# Antibody Fv designs against an Actinomycetes carboxymuconolactone decarboxylase-like domain-containing protein

Target sequence: MTQTTDLNSLLAQIKTDRGVVHPNLAISARFDPPLLEQFHTSYMHAVHRNETLDRKTKELIMLSADAAVYFTYGCKFHIGEALRHGATVEEISAALELVGLVGGFHVPMMAFPLLAEVLDTDEFAHIRQSWPEPPSTEG

Starting heavy (HC) and light (LC) chains, each numbered sequentially: VH: EVQLVESGGGLVQPGGSLRLSCAASGFTFSDDYMHWVRQAPGKGLEWVGWILPGNGRTDYADSVKGRFTISADTSKNTAYLQMNSLRAEDTAVYYCARQVFQAMYWGQGTLVTVSS VL: DIQMTQSPSSLSASVGDRVTITCRASQDISDWLAWYQQKPGKAPKLLIYSADLLDSGVPSRFSGSGSGTDFTLTISSLQPEDFATYYCQQFKRTPLTFGQGTKVEIK

All structures and effects described here came from computational prediction, and none was measured.

## HC F101D, LC S30N and LC S50K

Under HC F101D with LC S30N and S50K, predicted binding was far worse than for the starting design. HC Phe101 had packed against target Tyr73, Lys76 and Phe77, LC Ser30 had hydrogen-bonded to target Glu117, and LC Ser50 had grazed Tyr73. Putting a charge into that aromatic patch was plausibly costly, but the variant had no reliable pose to inspect.

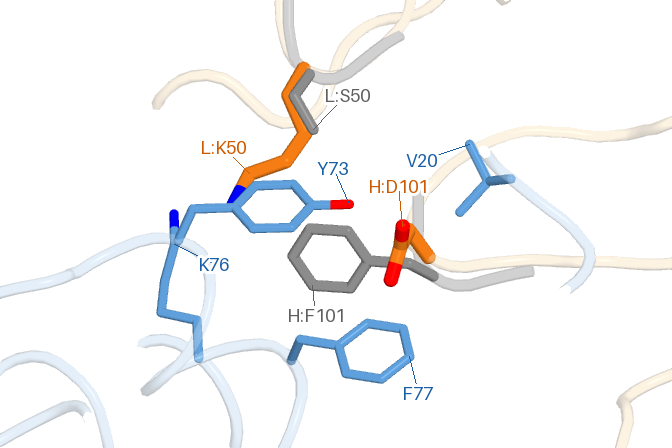
HC F101D and LC S50K overlaid on the earlier pose by target Val20, Tyr73, Lys76 and Phe77, with old side chains gray, new ones orange and target residues blue. Only one of the repeated predictions is pictured each time, with dashes for its possible hydrogen bonds; only those that persist from model to model count as bonds in the text.

## HC R57Y and LC S56G

The HC R57Y, LC S56G variant was predicted to bind less tightly than the current lead, still the starting design. HC Arg57 had packed and hydrogen-bonded with target His126, which tyrosine only brushed. LC Gly56 lost serine's packing on target Val21. HC Asp31's salt bridge to target Arg55 also disappeared, so several losses may have added up.

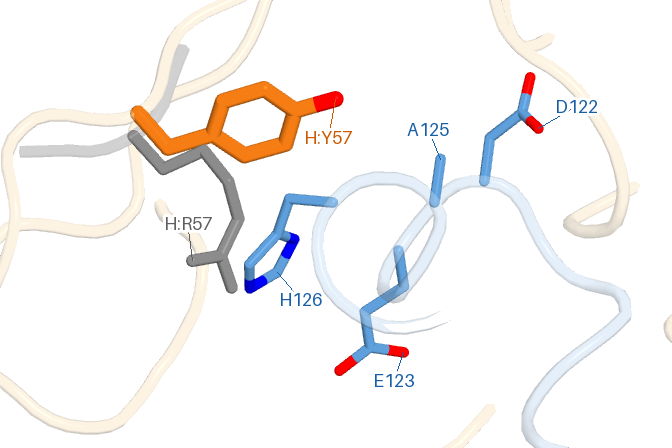
HC R57Y near target Asp122, Glu123, Ala125 and His126.

## HC R57L, LC S50G and LC R93G

With HC R57L, LC S50G and LC R93G, the complex was expected to form much less readily. LC Arg93, in CDR-L3, had made salt bridges to target Asp120 and Asp122. Removing both arginines from this acidic region probably mattered more than losing LC Ser50's faint contact, though no dependable pose emerged.

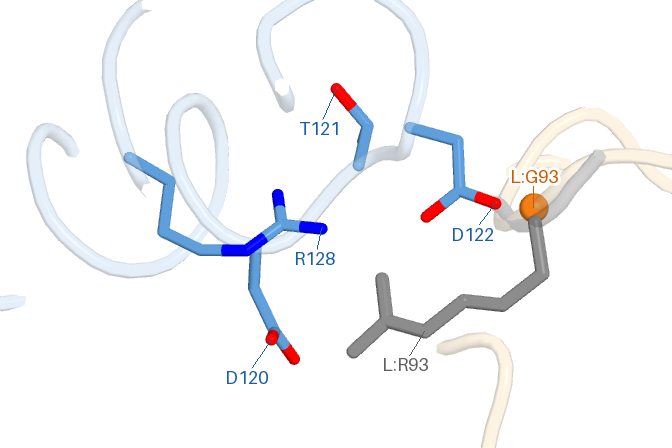
LC R93G near target Asp120, Thr121, Asp122 and Arg128.

## HC G26A and HC G54D

Under HC G26A and G54D, predicted binding was essentially unaffected, and the lead stayed. HC Ala26 skimmed target Thr16 as glycine had, while neither residue at HC 54 made steady contact.

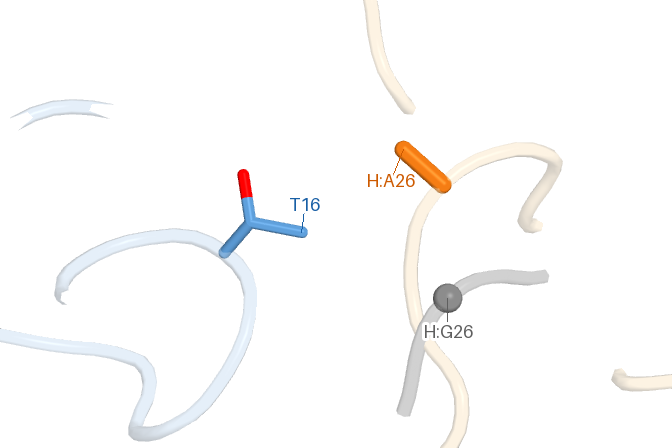
HC G26A beside target Thr16.

## HC D32A and HC Y33I

The HC D32A, Y33I variant was predicted to bind more tightly and became the current lead. In CDR-H1, Ile33 kept tyrosine's packing on target Glu123 but lost its hydrogen bond, and position 32 had no steady contact either way. LC Tyr49 gained a hydrogen bond to the target's Val21 backbone, while HC Asp31 lost its salt bridge. These contacts did not explain the gain.

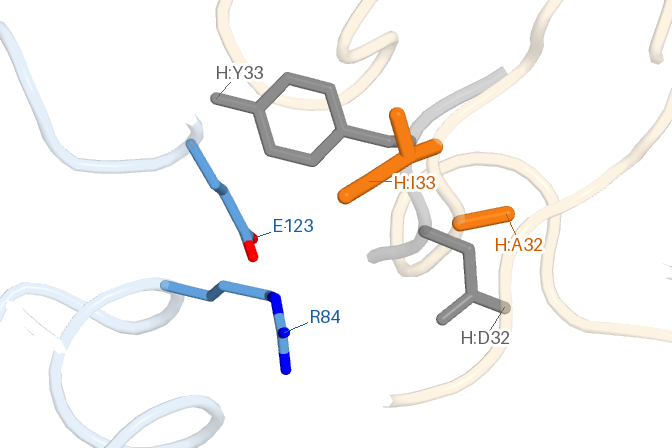
HC Y33I and D32A with target Arg84 and Glu123.

## HC R57N, LC W32Q and LC L54Y

With HC R57N, LC W32Q and LC L54Y, the complex was expected to form less readily. LC Trp32 had covered target Glu117, Val118 and Thr121, a surface the smaller glutamine hardly reached, and HC Asn57 lost the hold on target His126. New packing of LC Tyr54 on target Pro23 apparently could not compensate.

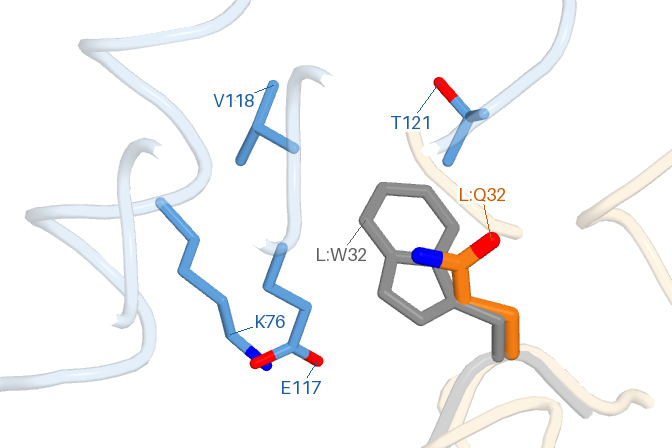
LC W32Q near target Lys76, Glu117, Val118 and Thr121.

## HC R98K, LC S56N and LC F91S

Under HC R98K with LC S56N and F91S, predicted binding was about the same, and none was kept. HC Lys98 grazed target Gly19 like the arginine, and LC Ser91 gave up only a faint contact with target Thr121. LC Asn56 traded light contacts with target Lys15 and Val21 for packing on Leu11, perhaps offsetting LC Trp32's loss of target Glu117.

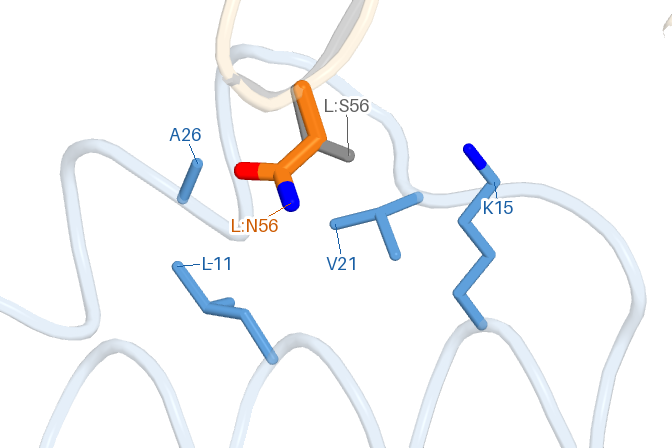
LC S56N near target Leu11, Lys15, Val21 and Ala26.

## HC S30N, HC G54D and HC Q99S

The HC S30N, G54D, Q99S variant was predicted to bind more tightly, and all three mutations were carried forward. None of these positions had made steady contact. Now HC Asp54 packed against target Arg84, a complementary charge, and HC Asn30 brushed it. HC Ser99 stayed clear, but neighboring Val100 shifted from target Val20 to Phe77, and HC Ala103 met Val20. Since G54D had brought no gain earlier, any benefit from it seemed to depend on its surroundings.

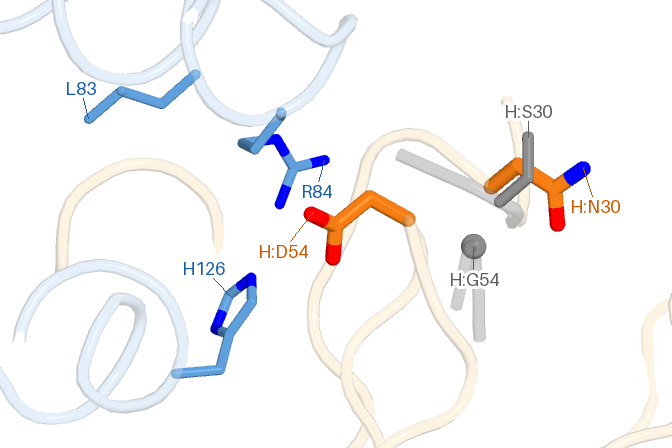
HC G54D and S30N with target Leu83, Arg84 and His126.

## HC Y105S, LC S30I and LC R93G

With HC Y105S, LC S30I and LC R93G, the complex was expected to form less readily. LC Gly93 lost both salt bridges to the target's aspartates, and HC Ser105 lost tyrosine's packing on target Lys15. LC Ile30 replaced a hydrogen bond to target Glu117 with packing. The two shortened side chains were the likeliest causes.

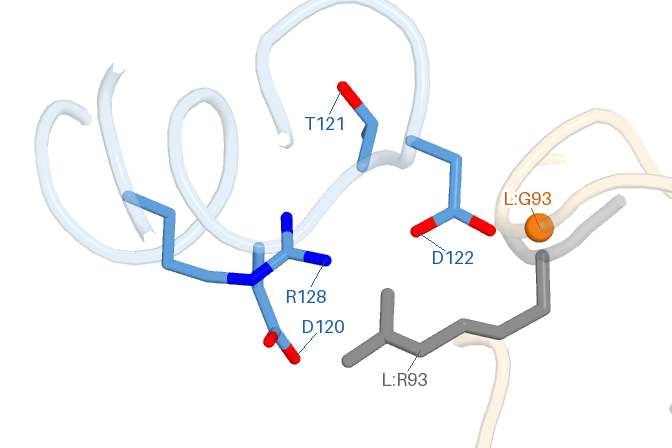
LC R93G with target Asp120, Thr121, Asp122 and Arg128.

## HC G26E, HC N55Y and LC R93K

Under HC G26E, HC N55Y and LC R93K, predicted binding barely changed, and the lead was retained. LC Lys93 preserved the salt bridges to target Asp120 and Asp122, suggesting that positive charge mattered more than arginine's shape. HC Glu26 still only skimmed target Thr16, and HC Tyr55 shed a marginal contact with target His126.

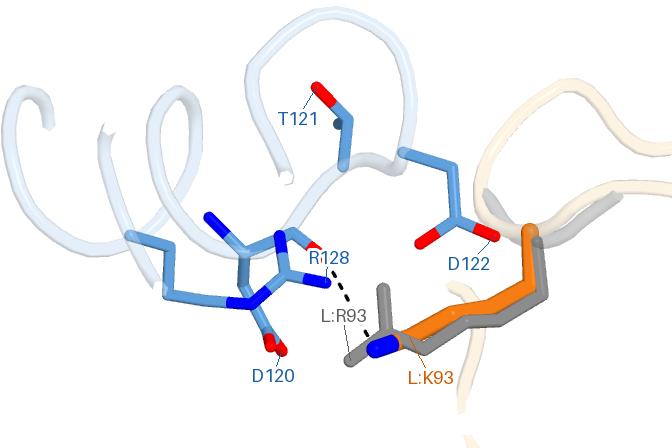
LC R93K with target Asp120, Thr121, Asp122 and Arg128.

## HC N30M, HC L52M and LC S30V

The HC N30M, HC L52M, LC S30V variant was predicted to bind about as tightly as the current lead and was not adopted. HC Met52 packed on target Glu123 as leucine had, and HC Met30 lost a slight touch on target Arg84. LC Val30 packed on target Glu117, whose hydrogen bond passed from LC Ser30 to Trp32, perhaps an even exchange.

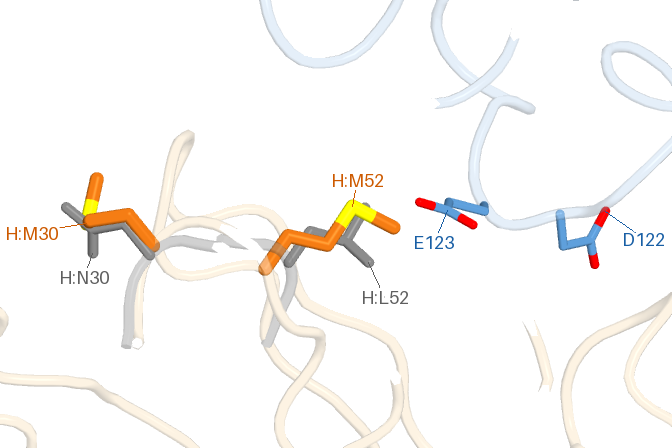
HC L52M and N30M with target Asp122 and Glu123.

## HC D31I, LC Y49L and LC F91H

With HC D31I, LC Y49L and LC F91H, the complex was expected to form less readily. Framework residue LC Tyr49 had packed on target Val20 and hydrogen-bonded to the Val21 backbone, whereas leucine made only glancing contacts. HC Ile31 lost a backbone hydrogen bond to target Arg84. Either loss could have been responsible, while LC His91 grazed target Thr121 as phenylalanine had.

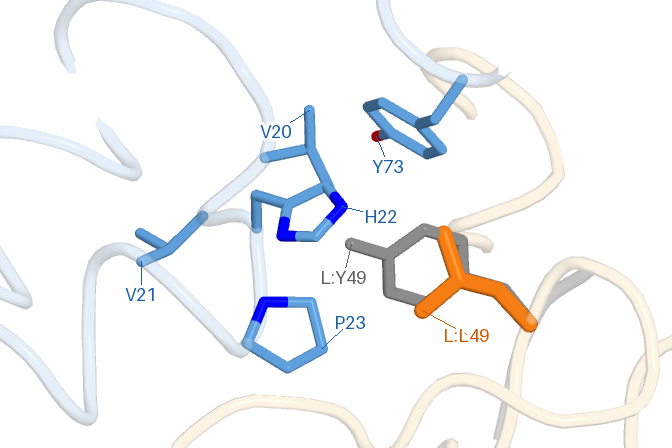
LC Y49L near target Val20, Val21, His22, Pro23 and Tyr73.

## HC G26S and LC L53R

Under HC G26S and LC L53R, predicted binding was worse. LC Leu53, in CDR-L2, had nestled against target His22, Pro23 and Tyr73, but arginine kept only Pro23. These rings probably suited a compact nonpolar partner. New hydrogen bonds from HC Ser26 to the target's Thr16 backbone and from LC Tyr49 to Tyr73 did not rescue the design.

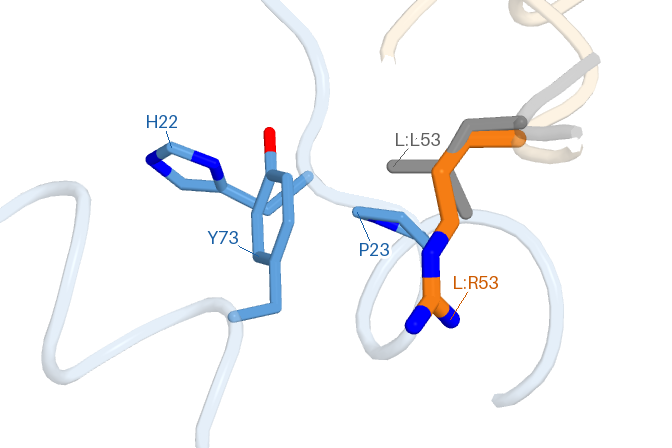
LC L53R near target His22, Pro23 and Tyr73.

## HC F27R, HC L52F and LC Y49F

The HC F27R, HC L52F, LC Y49F variant was predicted to bind more tightly and took over as the current lead. HC Phe52 extended leucine's packing from target Glu123 to Arg84. LC Phe49 lost its hydrogen bond but stayed on target Val20, suggesting that the ring mattered more than the hydroxyl. HC Arg27 exchanged a faint contact with target Thr16 for a potentially repulsive approach to Arg49, yet adjacent HC Thr28 gained packing on target Arg18 and Gly19. No mutation could be credited alone.

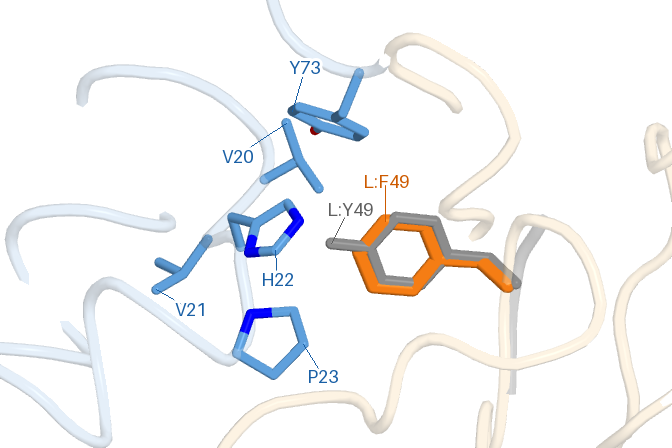
LC Y49F near target Val20, Val21, His22, Pro23 and Tyr73.

## HC G26A and HC D31Q

With HC G26A and D31Q, the complex was expected to form about as readily, so neither was kept. HC Ala26 drifted from target Thr16. HC Gln31 retained the backbone hydrogen bond to target Arg84 but lost the salt bridge to Arg55 that Asp31 had regained, implying that this bridge contributed little.

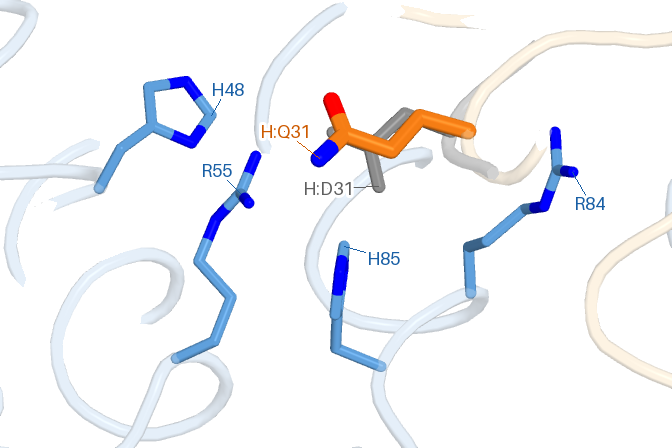
HC D31Q with target His48, Arg55, Arg84 and His85.

## The resulting design and what the predictions favor

The best design carried HC F27R, S30N, D32A, Y33I, L52F, G54D and Q99S with LC Y49F. It had a confidently modelled interface and was predicted to bind far better than the start.

Final sequence: VH: EVQLVESGGGLVQPGGSLRLSCAASGRTFNDAIMHWVRQAPGKGLEWVGWIFPDNGRTDYADSVKGRFTISADTSKNTAYLQMNSLRAEDTAVYYCARSVFQAMYWGQGTLVTVSS VL: DIQMTQSPSSLSASVGDRVTITCRASQDISDWLAWYQQKPGKAPKLLIFSADLLDSGVPSRFSGSGSGTDFTLTISSLQPEDFATYYCQQFKRTPLTFGQGTKVEIK

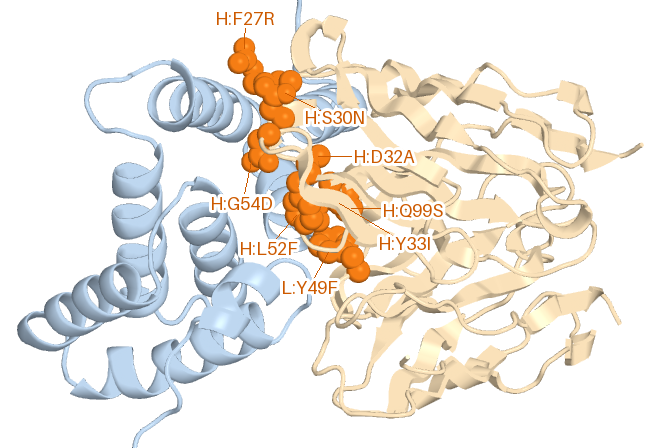
The final complex, with the target pale blue, the binder pale orange and side chains that differ from the start as orange spheres.

Although mutations were always tested in groups, the predictions favored large aromatics at HC 101, against target Tyr73, Lys76 and Phe77, and at LC 32, against target Val118 and Thr121. They also favored a ring at LC 49 on target Val20, leucine at LC 53 by target Pro23, and tyrosine at HC 105 on target Lys15.

The target's acidic loop, Asp120 to Glu123, suited arginine or lysine at LC 93, arginine at HC 57 and nonpolar packing from HC 33 and 52. In the final model, target Arg84 was held by HC Phe52, a salt bridge from HC Asp54 and the backbone of HC 30 to 32.

HC 26 appeared tolerant and offered little. The changes to avoid, going by the predictions, were introducing charge at HC 101 or LC 53, removing it from HC 57 or LC 93, and stripping away the aromatic rings that packed on the target.